# A nanobody against ribosomal protein uL22

The target was uL22, a protein of the large ribosomal subunit, here from the Terrabacteria group of bacteria. The site was a mostly helical surface with adjoining loops, where charged and polar side chains surround a hydrophobic patch.

Target sequence: MEVKAIIKGVRISPIKLRLTADMIRGKSVSEAKNIVNNYNSKPARIIKKALDSVVANAVNNNKLDENKLYVKEVRIDMGQVLKRRVPGSRGSIDKNDHRTSHVVIVVDEK

Starting nanobody (VHH): QVQLVESGGGLVQAGGSLRLSCAASGSVSDIRAMGWYRQAPGKQRELVAAISSRGYIDYADSVKGRFTLSRDNAKNTVYLQMNSLKPEDTAVYYCNVVIYRAYWGQGTQVTVSS

A model of the two together, with the target as the first chain:
Amino acid sequence: MEVKAIIKGVRISPIKLRLTADMIRGKSVSEAKNIVNNYNSKPARIIKKALDSVVANAVNNNKLDENKLYVKEVRIDMGQVLKRRVPGSRGSIDKNDHRTSHVVIVVDEK
Amino acid sequence: QVQLVESGGGLVQAGGSLRLSCAASGSVSDIRAMGWYRQAPGKQRELVAAISSRGYIDYADSVKGRFTLSRDNAKNTVYLQMNSLKPEDTAVYYCNVVIYRAYWGQGTQVTVSS
Repeated sequence: MEVKAIIKGVRISPIKLRLTADMIRGKSVSEAKNIVNNYNSKPARIIKKALDSVVANAVNNNKLDENKLYVKEVRIDMGQVLKRRVPGSRGSIDKNDHRTSHVVIVVDEK
Repeated sequence: QVQLVESGGGLVQAGGSLRLSCAASGSVSDIRAMGWYRQAPGKQRELVAAISSRGYIDYADSVKGRFTLSRDNAKNTVYLQMNSLKPEDTAVYYCNVVIYRAYWGQGTQVTVSS
């Protein structure tokens, strides 16, 4: 049984998130937790949050055994470009447009 | 079993350059990432630079534009070229290799004098 979590609107570049995604793709949940807990970076903290969320859903809501779970997929999708209106500036909304990323993580039973 | 061999540290004056290398051997068929962390006295270990198996590279903001990470896949070796060194770069630099867990080198001292 697959269980999925999505974290939307992360203000970190897709490249930085994909580095951590590559570390854990295909690993057991135990291995993936070890890796992200020992990799102190902002992208790793986001991936850890996504991993913790999907594992909690699998265990608590779907009654799966955490020891049988593995990371089936970690995908970093480019999100919408966020436009920001600056008070007092007219005619330009996007001097500092911010890209967002979406973190998609899927776990499955082995 | 994974062995990491680090080299290239030392003492250098501010503005100088050093090149670190780290070669991984043993059970290294599925390296997911290689890179460098550093730890100054009384501080937590922090990422300097890392490269994933698919080639995504992350640099700490404090070293961006001054340090360059490169990798020789045939030799399972990662290099850190450190240019424009500052006293704030003084730390023990640890090689990091991720396979089914994180492996760490013994560390090499980099000291940048003013």

Residues are numbered sequentially along each chain, not by an antibody scheme. All structures and binding effects here were model predictions, and experiments might show something different. Each round introduced mutations into the baseline, the best design so far, and was compared with it.

## CDR1 and its partners in the other loops

Round 1 combined R32->N in CDR1 with R101->M in CDR3. The binder's R32 had hydrogen-bonded to the backbone of target D22 and R25 and rested against M23 and K27, close to the positive charge of the latter. R101 had only grazed target I35. The calculation strongly disfavored the pair. The variant could not be placed reliably on the target, and neither mutation could be singled out as the cause.

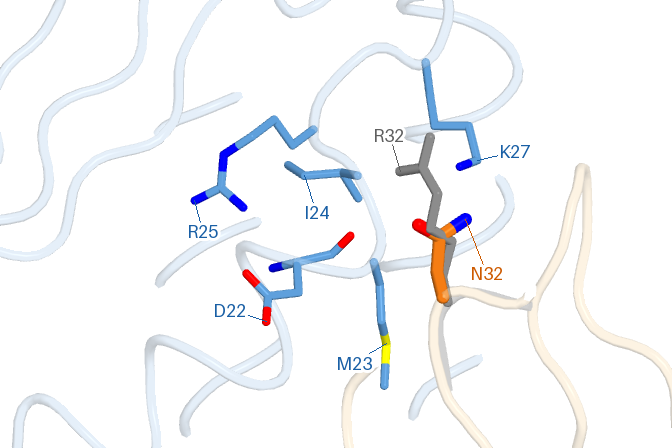
R32->N near target D22, M23, R25 and K27, with the old side chain gray, the new one orange and target residues blue. Each close-up shows one of several predicted models, with close polar atoms joined by dashes; the description keeps to bonds found in a majority of the models.

Round 2 replaced the same arginine by R32->H and added N96->F in CDR3, where the asparagine had brushed target Y39. These changes were predicted to destabilize the complex. Again no dependable binding geometry emerged. Histidine may have been unable to reproduce the backbone hydrogen bonds, or phenylalanine may have been too bulky.

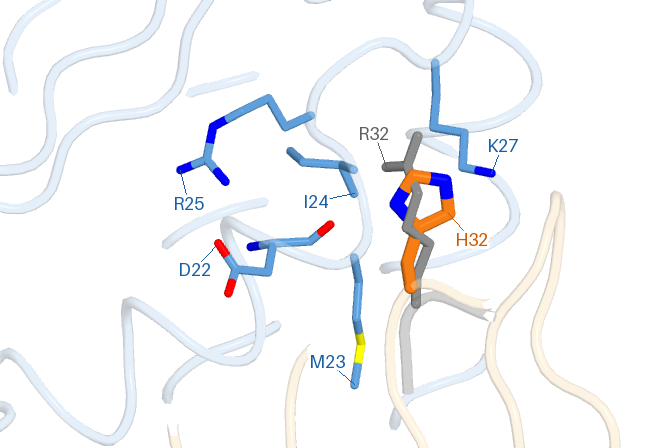
R32->H beside target D22, M23, R25 and K27.

Round 3 tested Y100->R alone. This CDR3 tyrosine had lain at the edge of target K27, E31 and I35. The calculation was indifferent, and the starting design remained the baseline. Arginine made the same faint contacts, suggesting that the position contributed little.

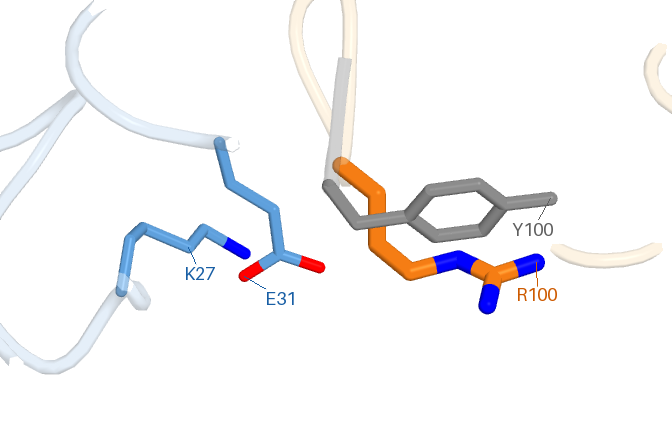
Y100->R with target K27 and E31.

Round 4 paired R32->N with S53->Y in CDR2. R32 had held the target backbone at D22 and R25, while S53 had scarcely reached D22. The pair was strongly favored by the calculation and became the baseline. N32 hydrogen-bonded to the backbone of target D22, M23 and R25, and also to K27. Y53 lay against D22 and hydrogen-bonded to R25. Elsewhere, binder Q44 and N96 gained hydrogen bonds to target N40 and Y39, respectively, and A102 met N38, while the salt bridge from binder D30 to K27 was lost.

A neutral amide plausibly kept the backbone recognition without crowding positive charge against K27, and tyrosine reached farther than serine. The credit belonged to the pair, however, since neither mutation was tested alone.

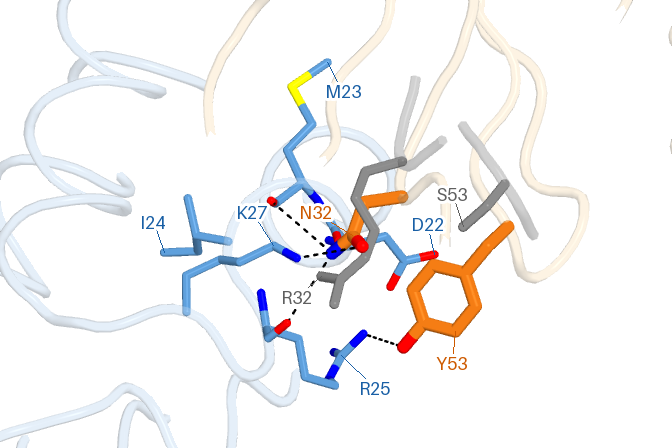
R32->N and S53->Y around target D22, M23, R25 and K27.

## The rim and centre of the site

Round 5 made I57->V in CDR2 and Y100->G. I57 had been in marginal contact with target I15, and Y100 now leaned on E31. Predicted stability was essentially unchanged, so neither was kept. V57 still skimmed I15, and G100 stayed loosely near K27, E31 and I35. The aromatic ring appeared dispensable.

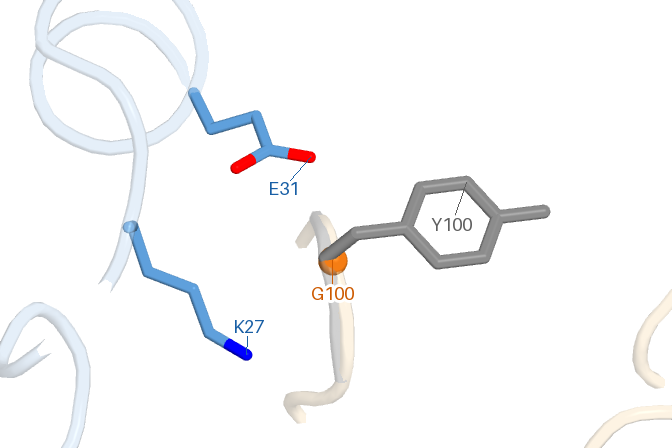
Y100->G next to target K27 and E31.

Round 6 reversed a CDR2 charge with R54->D. The arginine had rested on target D22 and formed a salt bridge with it, despite the nearby positive charge of R25. The reversal was predicted to destabilize the complex greatly, and no trustworthy pose was found. Aspartate probably exchanged attraction to D22 for repulsion, besides being much shorter.

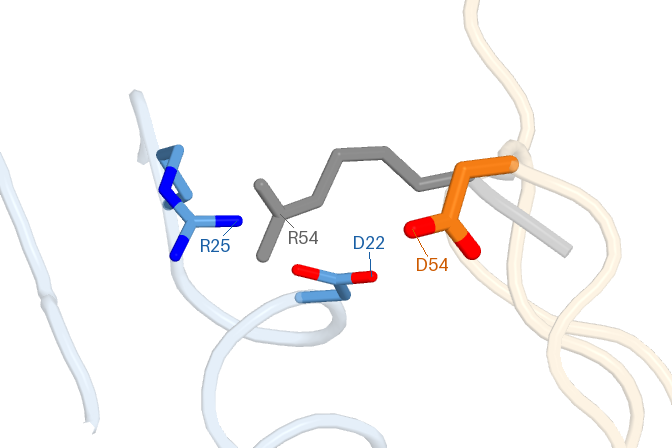
R54->D near target D22 and R25, with the variant overlaid on the earlier design's pose.

In round 7, N32->Q came with N96->R. N32 had bonded to the target backbone and K27, and N96 had touched and hydrogen-bonded to Y39. The calculation heavily disfavored this variant, leaving its placement uncertain. Both replacements were longer and could have overshot closely spaced hydrogen-bond partners, but their effects could not be separated.

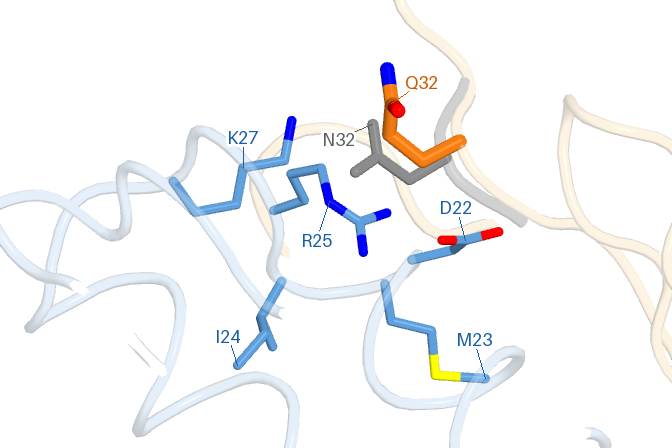
N32->Q among target D22, M23, R25 and K27, with the variant superimposed on the earlier design's pose.

Round 8 introduced V98->E in CDR3, where valine had nestled against target M23 and I35. A large destabilization was predicted. The model offered no convincing arrangement of the two proteins. Burying a carboxylate against those hydrophobic side chains would have meant stripping away its water with little compensation.

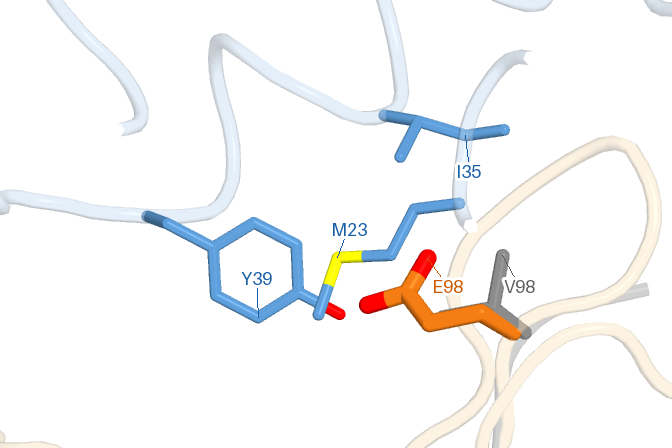
V98->E by target M23, I35 and Y39, with the variant placed on the earlier design's pose.

Round 9 returned to the arginine that bridged to target D22, this time with R54->Y. The mutation was strongly disfavored by the calculation, and the binding mode was unresolved. Since a large neutral residue also fared badly, the trouble with aspartate was probably more than repulsion. Arginine's positive charge, its flexible reach, or both seemed to matter.

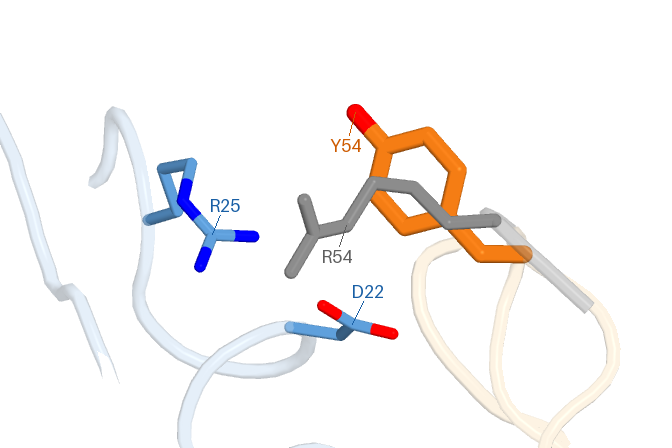
R54->Y alongside target D22 and R25.

Round 10 removed a CDR3 side chain with R101->G. The arginine had made only glancing contact with target N34 and I35. The change was predicted to destabilize the complex severely, with no reliable pose. Those contacts did not explain the loss. R101 may have supported the shape of CDR3, which would also fit round 1, where methionine replaced it and the loop may have lost that support.

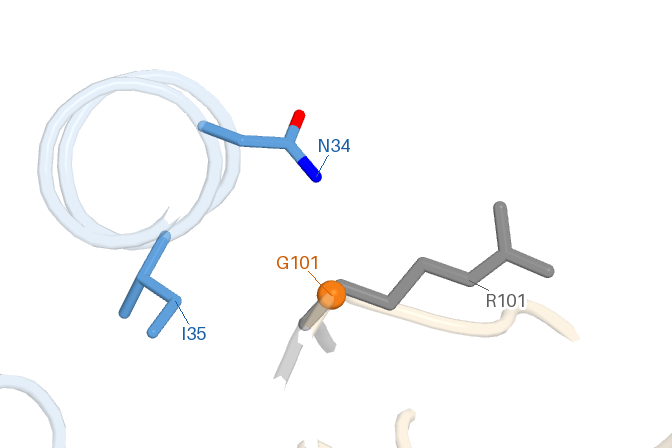
R101->G near target N34 and I35.

Round 11 enlarged a CDR1 residue with A33->V. The alanine had sat against target M23. Valine was predicted to stabilize the complex and joined the baseline. It contacted D22 as well as M23, although binder N32 gave up its hydrogen bond to the M23 backbone. The added methyl groups likely filled spare room against the helix.

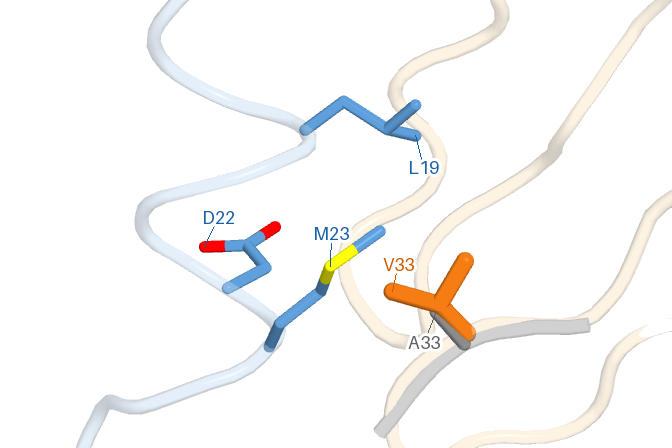
A33->V facing target L19, D22 and M23.

## CDR3 and positions around it

Round 12 tried Y100->R on the new baseline, in which tyrosine only skirted target K27, E31 and I35. The calculation showed no clear preference, and the mutation was not kept. R100 formed a salt bridge with E31, while binder Q44 lost its hydrogen bond to target N40. The changes may have offset each other, and salt bridges exposed to water often add little.

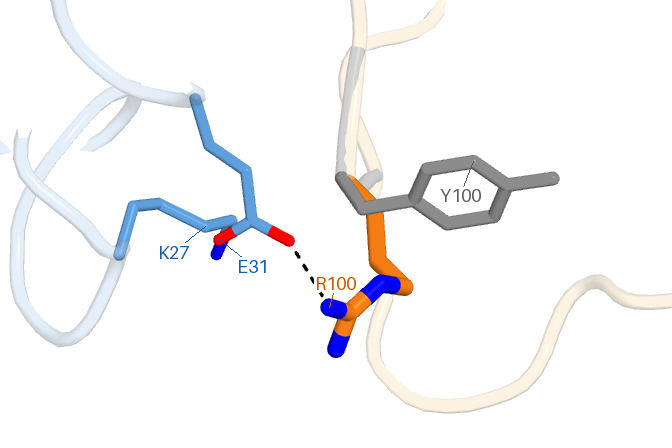
Y100->R beside target K27 and E31.

Round 13 combined V33->L with R101->G. V33 had fitted against target D22 and M23, and R101 had lightly touched N34 and I35. The calculation strongly disfavored the combination and could not settle on a credible complex. R101->G alone had been damaging in round 10, so this said little about whether leucine could fit.

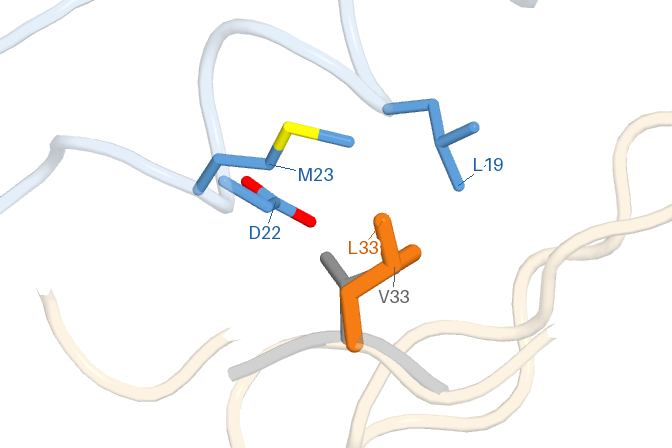
V33->L near target L19, D22 and M23, with the variant overlaid on the earlier design's pose.

Round 14 made the adjacent CDR3 mutations I99->A and Y100->R. The backbone of I99 had hydrogen-bonded to target K27, and Y100 had remained peripheral. The predicted effect was neutral, and the baseline stood. A99 only brushed K27 and I35, while R100 lay against E31 and formed a salt bridge with it. Binder N32 gained a hydrogen bond to the target's R25 backbone, and Q44 lost its bond to N40. The isoleucine side chain seemed unnecessary in this setting.

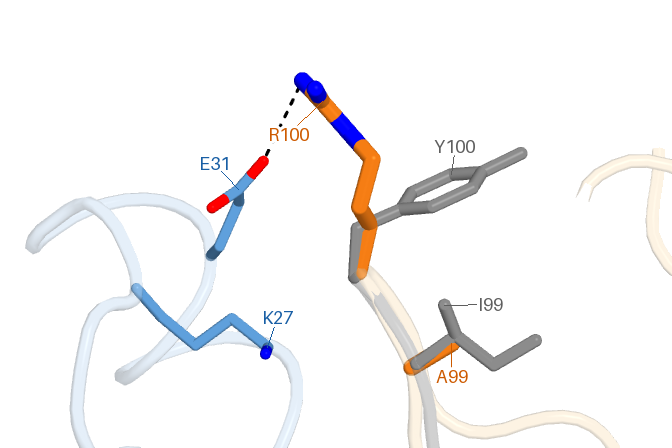
I99->A and Y100->R with target K27 and E31.

## CDR2 and neighbouring CDR1

Round 15 joined D58->G in CDR2 to Y100->R. D58 had contacted target K16 through a salt bridge, while Y100 had hovered near K27, E31 and I35. The calculation favored this pair, which became the baseline. R100 again bridged to E31, and G58 made just faint contact with I15 and L19. Because Y100->R alone had been neutral on the same baseline, the gain pointed to D58->G, by itself or together with the arginine. The contacts did not explain why losing a salt bridge helped, though glycine may have relieved local strain.

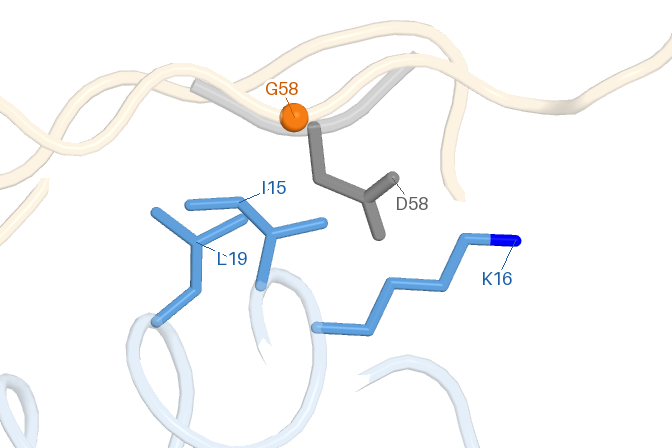
D58->G near target I15, K16 and L19.

Round 16 combined R54->Y with I57->V. R54 now rested against target D22 and R25, without its earlier salt bridge, and I57 just reached I15. The complex was predicted to be far less stable, and its geometry was uncertain. Rounds 5 and 9 made tyrosine the likelier cause, suggesting that R54 supplied more than a salt bridge.

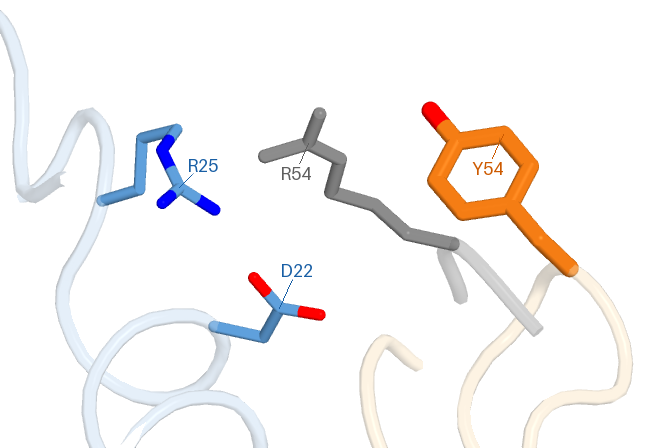
R54->Y by target D22 and R25, with the variant superimposed on the earlier design's pose.

Round 17 tested Y53->R, replacing the tyrosine that covered target D22 and hydrogen-bonded to R25. The calculation disfavored it by a wide margin. R53 found no lasting partner, and the nanobody moved on the target. Binder L47 and Y56 gained contacts with target Y39 and L19, respectively, but Y37 left Y39, and N32 lost its bonds to the D22 backbone and K27. The ring may have been needed as a brace, and another positive charge near target R25 was probably unwelcome.

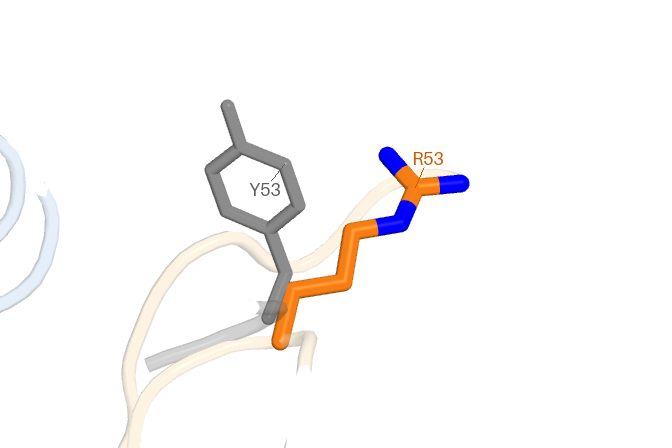
Y53->R, with the old binder overlaid on the new pose and no target residue close enough to be drawn.

Round 18 made N32->Y, where asparagine had hydrogen-bonded to the target's D22 backbone and to K27. This was predicted to destabilize the complex substantially and was not kept. Y32 settled against M23 and I35 in an altered binding orientation. Binder R54 gained a hydrogen bond to the R25 backbone, Y56 met L19 and V98 met Y39, but V33 and Y53 left D22, and Y37 left Y39. The ring was probably too large for the polar niche that asparagine had occupied.

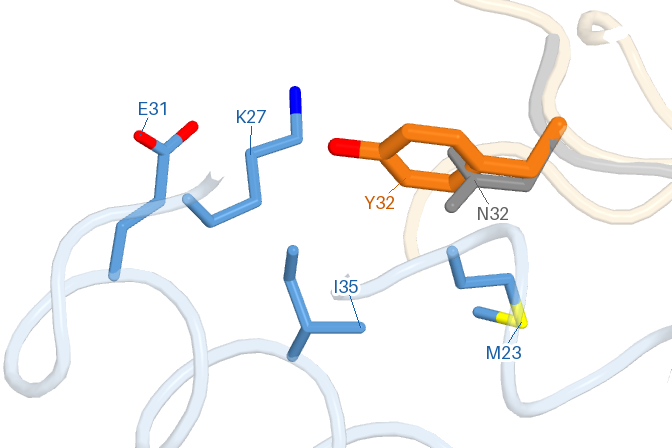
N32->Y with target M23, K27, E31 and I35, with the old binder overlaid on the new pose.

## The whole interface

The best design came from round 15 and carried R32->N, A33->V, S53->Y, D58->G and Y100->R. The calculation strongly favored it over the start and modelled its interface with confidence.

Final sequence: QVQLVESGGGLVQAGGSLRLSCAASGSVSDINVMGWYRQAPGKQRELVAAISYRGYIGYADSVKGRFTLSRDNAKNTVYLQMNSLKPEDTAVYYCNVVIRRAYWGQGTQVTVSS

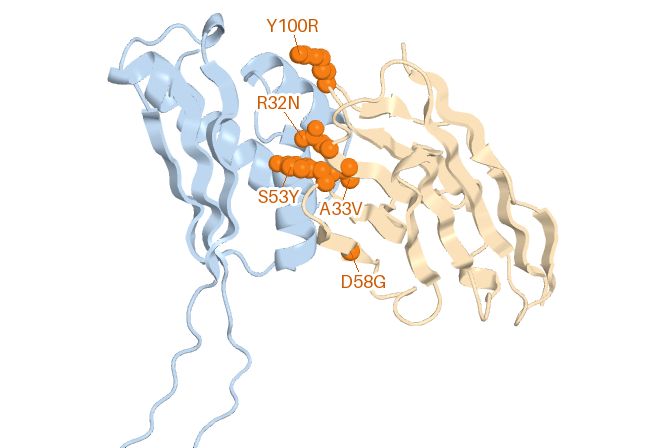
The final complex, with the target pale blue, the binder pale orange and side chains that differ from the start shown as orange spheres.

The predictions favored a close fit around target D22, M23, R25 and K27. On the binder, this meant a compact hydrogen-bonding asparagine at 32 together with tyrosine at 53, the long, positive arginine at 54, and valines at 33 and 98 against the hydrophobic M23. Binder S52 added a hydrogen bond to D22, and Y56 covered I15 and R18. Across the site, binder Y37, N96, A102 and W104 gathered around target N38 and Y39, although none was varied alone.

Positions 57, 99 and 100 tolerated the substitutions tried, and glycine at 58 was favored alongside R100. The predictions argued against an aromatic ring at 32, arginine at 53, aspartate or tyrosine at 54, and negative charge at 98. They also favored keeping R101, despite how little of the target it touched.